The target was a globin, with this sequence: MEKEASLYASVGGLEGLRRLSQRFYELVQSDEVLASVFATFPPDHVEHVAVWLGEVFGGPPGFTEHYGGHQALLASHLGLHIRDEQRIRWLALMSRAIDEILPGRPALHRVLMAYFDWGTRIAQQVSQQPSGTDLGDPGPTPRWDREGLVREA

The starting minibinder had this sequence: MSKKRKGPFRLFNEAADEMKKQGLTPDELFELFLKKLKEHGRIVSEELLKFFRELSQEAYDRRKRQ

Modelled complex:
């Protein structure tokens, strides 16, 4: 049974991810814990997040092809010094956005939140490093499916 | 300029792939990761090392359910 239900397809492809990203950003901008971190994000941030998630979830490699790939994604967090309170709030707001955009899908919600929990821990750890830190080649974009992180041989 | 050498996250994922193939314990995964860091001239903060130790346990836990 080939992959009929990739995470990408399950969330409605890029259009679904744009809706999720847009709703999440709206919640973030009105949140007192997160507003200071996200106050200066560029207008196309919503699209970049949607494209990144699409690539992670088994869709087209748009972030690698157009936005600097895995290295650029990690490097964008350097120096932000993300606190635990901010990460926990980020996850709570994303959980709400998923429930609003993809209601009634508890199995999908769980695997998406597993990805975000994993991904935000990495982003938080990277954020403690100075701007300009050489992260090296981080390898390809991580891929997630319904079973979780896909390991490669 | 110069070609990009492997970073800590790539080295960790390579070690985790080897763990899956060989059935390594979390400690063996982490020791393999440290060996790869040394071989590639990578020095990482103590905080980042603690993070990768946590990831080693998670990768092992996920693997043993297969």
């Amino acid at each position: 049974m080939e992959k009929e239900a990739s995470l990408y397809a399950s969330v409605g492809g890029l259009e679904g991810l744009r809706r999720l990203s847009q709703r999440f950003y709206e919640l973030v901008q009105s949140d007192e814990v997160l507003a200071s971190v996200f106050a200066t994000f560029p207008p196309d941030h919503v699209e970049h997040v949607a494209v990144w998630l699409g690539e992670v979830f088994g869709g087209p490699p748009g972030f690698t092809e157009h936005y600097g790939g895995h290295q650029a994604l990690l490097a964008s967090h350097l120096g932000l010094h993300i606190r635990d309170e901010q990460r926990i709030r980020w996850l709570a707001l994303m959980s709400r956005a998923i429930d609003e955009i993809l209601p009634g899908r508890p199995a999908l919600h769980r695997v998406l939140m597993a990805y975000f929990d994993w991904g935000t821990r990495i982003a938080q750890q990277v954020s403690q490093q100075p701007s300009g830190t050489d992260l090296g080649d981080p390898g390809p974009t991580p891929r997630w499916d319904r079973e979780g992180l896909v390991r490669e041989a | 300029m110069s070609k990009k050498r492997k970073g800590p996250f790539r080295l960790f994922n390579e070690a985790a792939d080897e763990m899956k193939k060989q059935g390594l314990t979390p400690d063996e995964l982490f020791e393999l990761f440290l060996k790869k860091l040394k071989e590639h001239g990578r020095i990482v903060s103590e905080e980042l090392l603690k993070f990768f130790r946590e990831l080693s346990q998670e990768a092992y836990d996920r693997r043993k359910r297969q």

Every structure and binding effect that follows was inferred by computation, and none was measured.

## Design 1: Lys6 to Tyr

Checked in silico, replacing the binder's Lys6 with Tyr looked like a wash. In this loop near the N-terminus, lysine only grazed the target's Asp137, and tyrosine did the same. Trading a positive charge for an aromatic ring brought no new partner, and the starting sequence stayed on as the parent sequence.

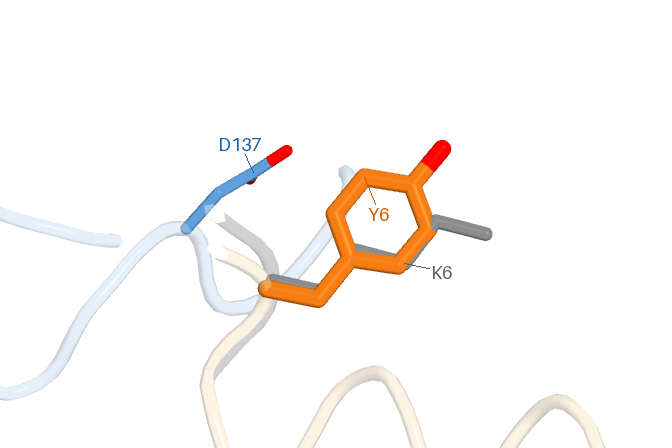
Lys6 to Tyr beside the target's Asp137, with the old side chain in gray, the new one in orange and the target in blue. Here and below, any dashes link polar atoms that lie close in one sampled model; the text follows the consensus of the predictions, so the two can differ.

## Design 2: Phe51 to Gln

Once Phe51 was changed to Gln, the binder was predicted to hold the target far more loosely. From the third helix, the phenylalanine had rested against the target's Arg121, Ile122 and Gln125. With glutamine, the binder could not be placed reliably at all. That patch probably needed a broad, nonpolar face, which a flexible amide could not supply. Phe51 stayed.

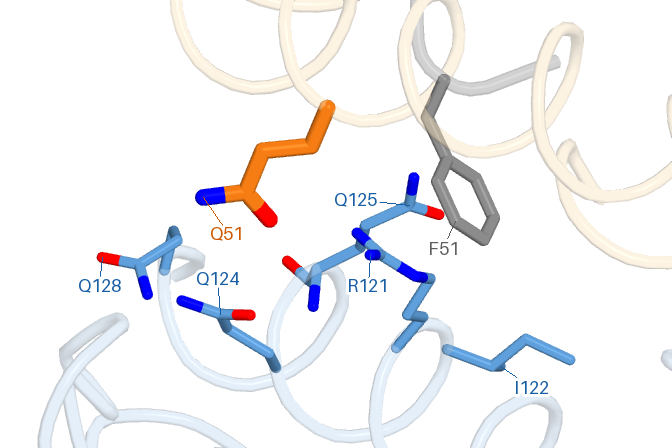
Phe51 to Gln, with the target's Arg121, Ile122, Gln124, Gln125 and Gln128.

## Design 3: Phe9 to Ala

With Phe9 to Ala, predicted binding weakened. This ring in the first helix had nestled against the target's Ile122 and Val126, whereas alanine merely brushed the target's Pro138. A methyl group was presumably too small to cover those hydrophobic side chains, and the replacement was dropped.

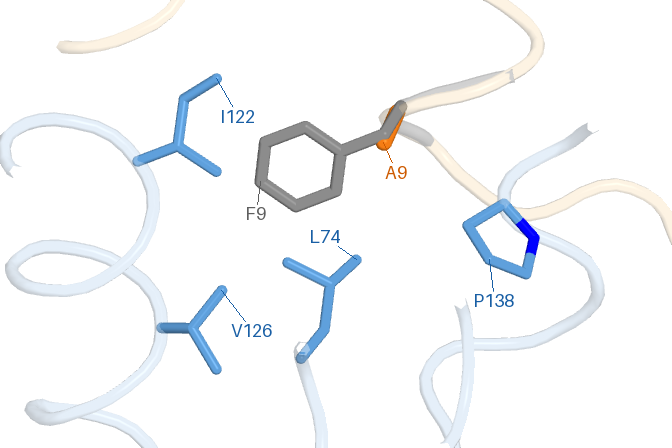
Phe9 to Ala among the target's Leu74, Ile122, Val126 and Pro138.

## Design 4: Glu47 to Leu

The Glu47 to Leu replacement severely compromised computed affinity. The glutamate, in the third helix, had made only glancing contact with the target's Gln125, yet the leucine design had no trustworthy binding arrangement. So faint a contact did not explain so large a loss. The parent sequence kept Glu47.

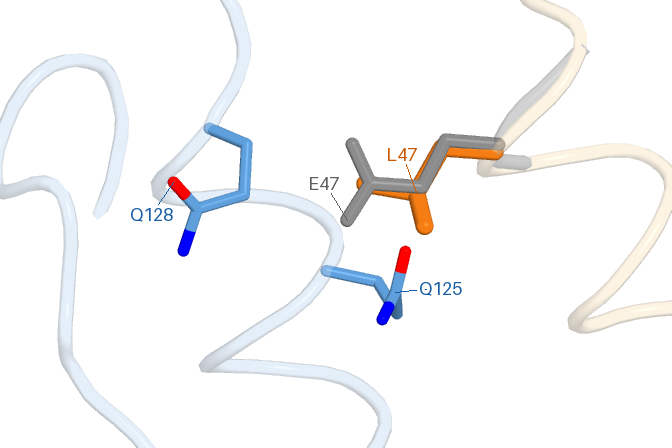
Glu47 to Leu near the target's Gln125 and Gln128, with the variant laid onto the earlier design's pose.

## Design 5: Asn13 to Gln

Asn13 to Gln was tried next, and modelled binding dropped. Asparagine, in the first helix, had formed a hydrogen bond with the target's Arg151. Glutamine lost that bond and only skimmed the target's Leu149. Both side chains end in an amide, so the likely problem was reach, with one extra methylene putting the group out of position. Asn13 was retained.

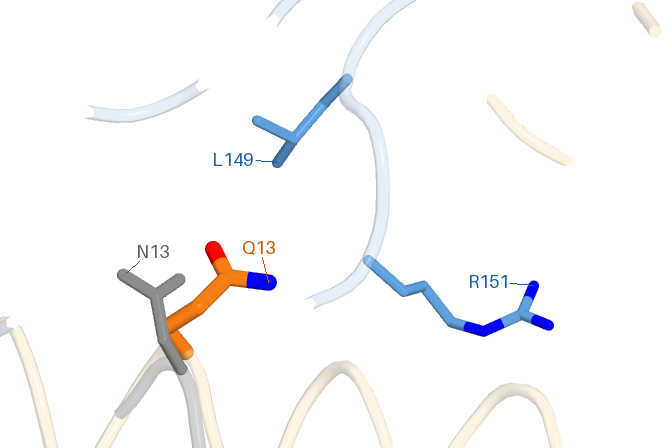
Asn13 to Gln, with the target's Leu149 and Arg151.

## Design 6: Glu58 to Asp

The Glu58 to Asp replacement greatly enhanced predicted affinity. Before and after, this third-helix residue formed a salt bridge with the target's Arg121, so the pairing alone did not account for the gain. Perhaps the shorter side chain held the charges in better geometry, with less flexibility to lose on binding. This design became the parent sequence.

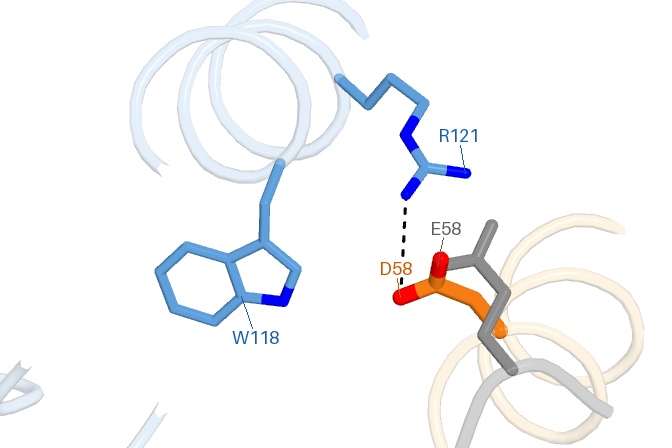
Glu58 to Asp, with the target's Trp118 and Arg121.

## Design 7: Lys4 to Asn

In silico, Lys4 to Asn came out about even with the parent sequence. The lysine, in the N-terminal loop, had lightly touched the target's Asp137. Asparagine lay against the target's Gly136 and Asp137 and made a hydrogen bond to its Gln71. So here we had a richer set of contacts with no predicted benefit, possibly because exposed polar groups bond about as well to water. Lys4 stayed.

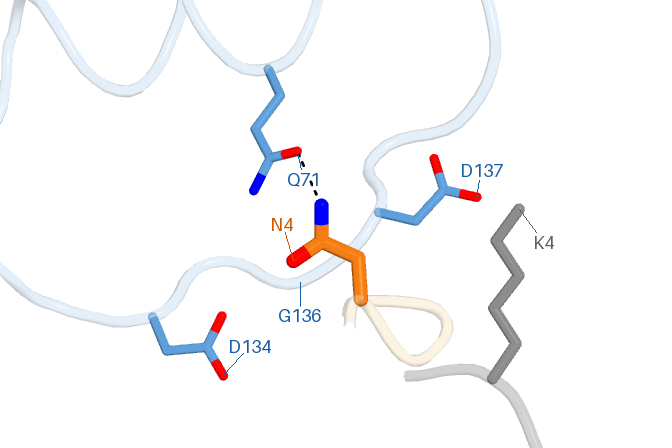
Lys4 to Asn near the target's Gln71, Asp134, Gly136 and Asp137, with the old binder laid onto the new pose.

## Design 8: Glu47 to Leu

Once Glu47 to Leu was introduced, this time alongside Asp58, the binder's computed grip became much looser. Glutamate had just reached the target's Gln125 and Gln128. Leucine instead leaned on the target's Arg121, and the binder as a whole sat differently. Taken with the earlier attempt, this suggested that losing the charge, or adding a hydrophobic group here, unsettled the binding arrangement. The replacement was again discarded.

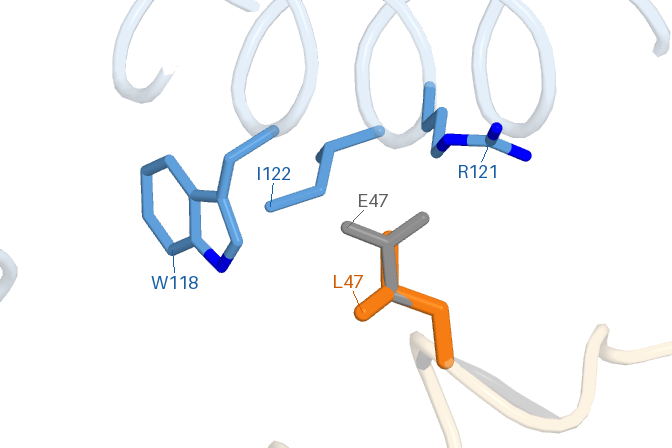
Glu47 to Leu near the target's Trp118, Arg121 and Ile122, with the old binder laid onto the new pose.

## Design 9: Leu55 to Met

With Leu55 to Met, modelled binding improved. Leucine, in the third helix, had scarcely met the target's Trp118, while methionine settled against the target's Ile122. Its longer, unbranched chain probably let it join the hydrophobic cluster that the binder's Phe9 and Phe51 already formed there. Met55 was carried forward with Asp58 in the new parent sequence.

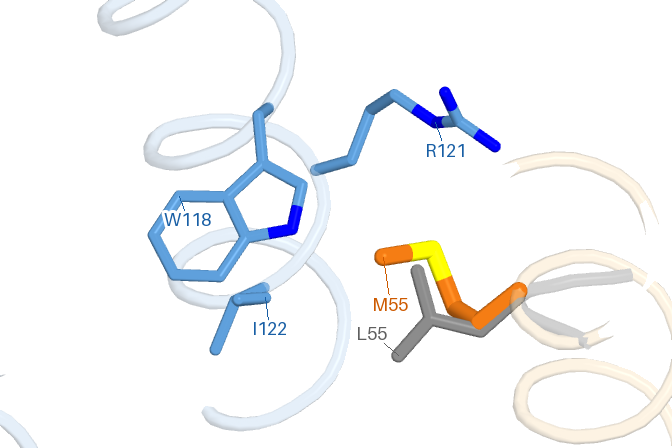
Leu55 to Met, with the target's Trp118, Arg121 and Ile122.

## Design 10: Lys21 to Arg

The Lys21 to Arg replacement left predicted affinity about where it was. Lysine, in the first helix, had rested on the target's Ala153, and arginine touched it more lightly. The charge was conserved, and the difference in contact apparently mattered little. The parent sequence was unchanged.

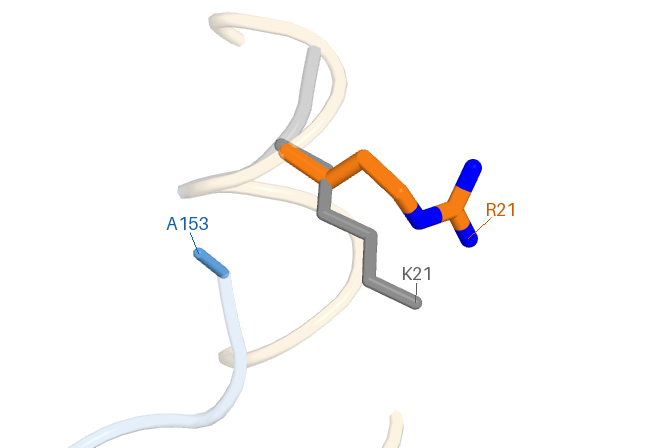
Lys21 to Arg beside the target's Ala153.

## Design 11: Lys3 to Ile

When Lys3 to Ile was tried, binding held steady in the model. Neither side chain at this loop position kept a lasting contact with the target. The binder's neighboring Lys4 did settle against the target's Asp137, but with no evident benefit, and the replacement was not kept.

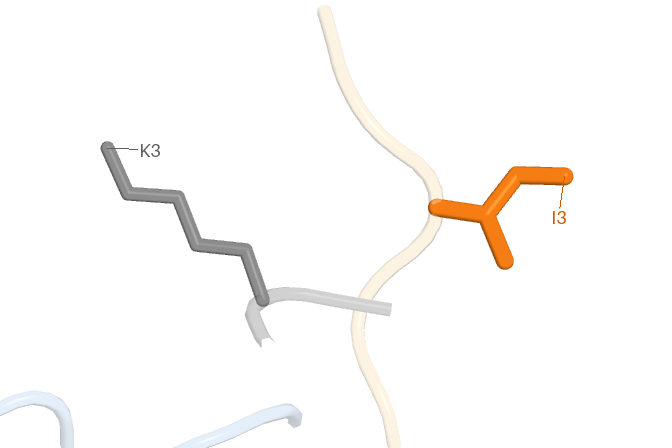
Lys3 to Ile, with the old binder laid onto the new pose and no target residue close enough to draw.

## Design 12: Asp58 to Glu

The Asp58 to Glu replacement reduced computed affinity. The restored glutamate still formed a salt bridge with the target's Arg121, but it also came close to the negative charge of the target's Asp117. Meanwhile, the binder's Arg62 lost its contact with the target's Trp118 and was no longer near that same Arg121. Repulsion between the acids and lost packing could both have contributed, which offered a possible reason for aspartate's earlier advantage too. Asp58 stayed.

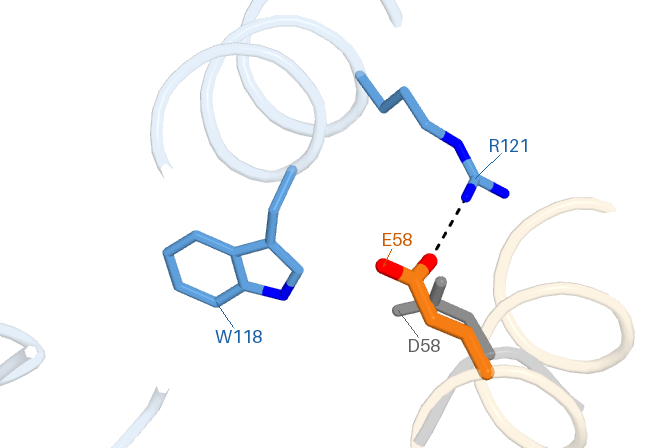
Asp58 to Glu, with the target's Trp118 and Arg121.

## Design 13: Lys20 to Ile

Checked computationally, Lys20 to Ile made no real difference. Lysine, in the first helix, had lain along the target's Arg151, which isoleucine only grazed. Elsewhere, the binder's Lys4 gained a contact with the target's Gln71. These shifts may have been minor or may have offset each other, and the parent sequence kept Lys20.

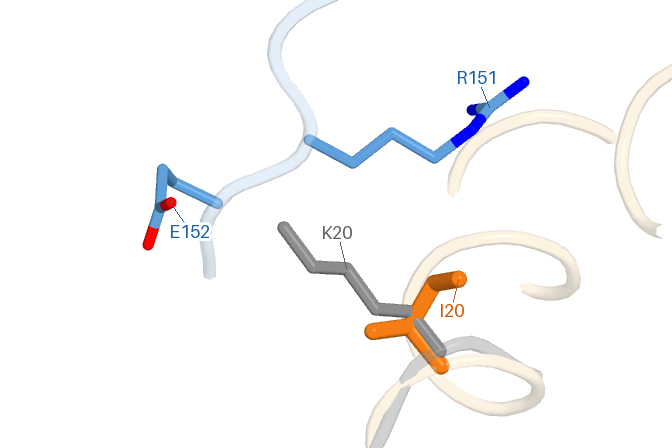
Lys20 to Ile, with the target's Arg151 and Glu152.

## Design 14: Pro26 to Ala

Once Pro26 was changed to Ala, the binder was expected to bind much as before. Neither residue at this second-helix position engaged the target consistently, and proline's backbone constraint seemed unnecessary for the interface. The replacement was not carried forward.

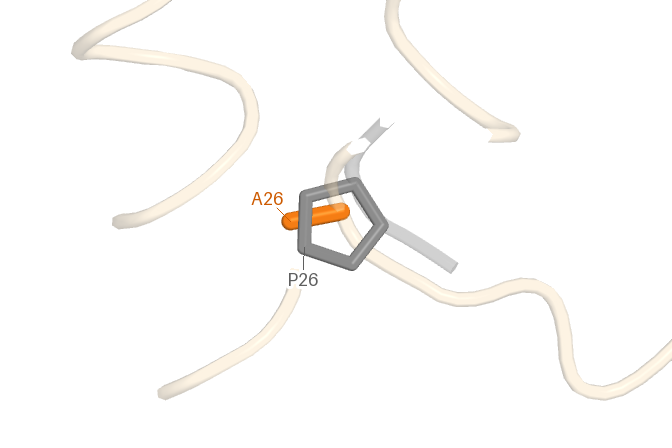
Pro26 to Ala, with no target residue near enough to draw.

## Design 15: Arg62 to Val

With Arg62 to Val, predicted binding weakened. From the third helix, arginine had lain against the target's Trp118, despite the nearby positive charge of the target's Arg121. Valine removed that repulsion but made no stable contact of its own. A long, cationic side chain is a good partner for a tryptophan ring, and that contact was apparently worth more than the repulsion cost. Arg62 stayed.

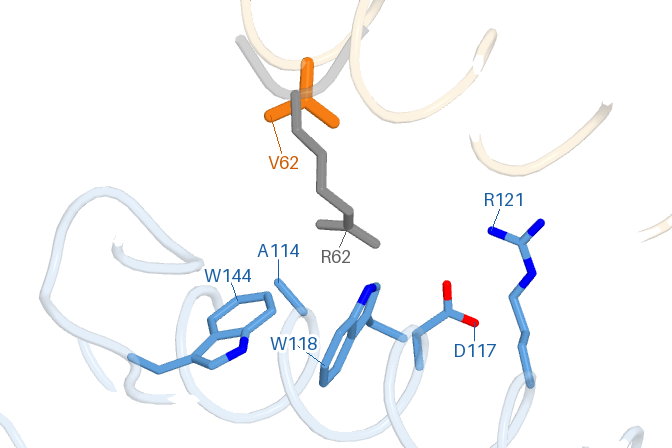
Arg62 to Val, with the target's Ala114, Asp117, Trp118, Arg121 and Trp144.

## Design 16: Lys4 to Asn

The Lys4 to Asn replacement, now made with Met55 present, had little effect on predicted affinity. Both lysine and asparagine merely brushed the target's Asp137. The earlier hydrogen bond to the target's Gln71 did not reappear, suggesting that it was not a dependable feature of this loop. The parent sequence stood.

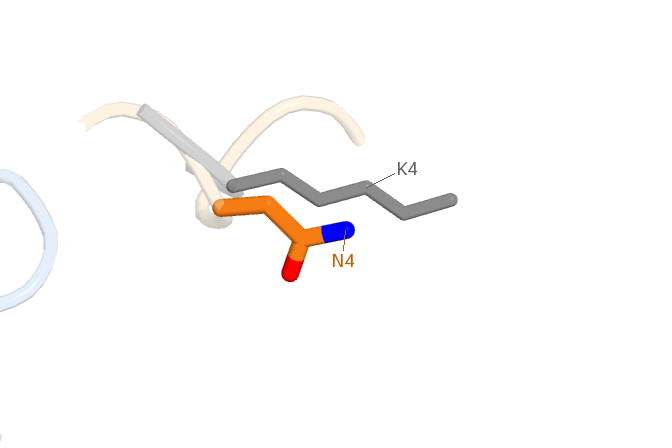
Lys4 to Asn, with no target residue close enough to be drawn.

## The best design and what the predictions favored

The best design overall carried Glu58 to Asp and Leu55 to Met. It was predicted to bind far better than the starting binder, and its interface was modelled with confidence.

Its sequence was: MSKKRKGPFRLFNEAADEMKKQGLTPDELFELFLKKLKEHGRIVSEELLKFFREMSQDAYDRRKRQ

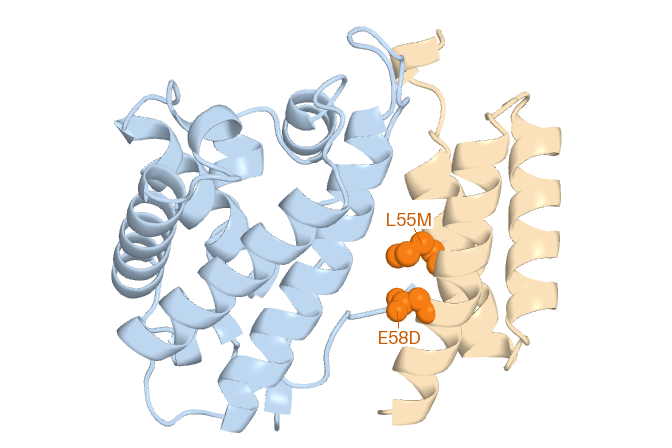
The whole final complex, with the target in pale blue, the binder in pale orange, and the replaced side chains Met55 and Asp58 as orange spheres.

So what did this globin want from a binder? First, the predictions favored a hydrophobic cluster around the target's Ile122, with large rings at binder positions 9 and 51 and a flexible methionine at 55. Around it, they favored polar side chains of particular lengths: a short Asp58 for the target's Arg121, a short Asn13 for its Arg151, and a long Arg62 for its Trp118.

Other contacts appeared in both the starting and final designs but were never tested. The binder's Arg5 and Gly7 made backbone hydrogen bonds with the target's Asp137, the binder's Arg10 formed a salt bridge with that same residue, and the binder's Leu48 rested on the target's Gln125. The replacements tried at binder positions 3, 4, 6, 20, 21 and 26 made little predicted difference.

Finally, the predictions argued against trimming the binder's Phe9 to alanine, making Phe51 a polar glutamine, lengthening Asn13 or Asp58, or shortening Arg62 to valine. They also strongly disfavored leucine at binder position 47, even though the glutamate there hardly met the target.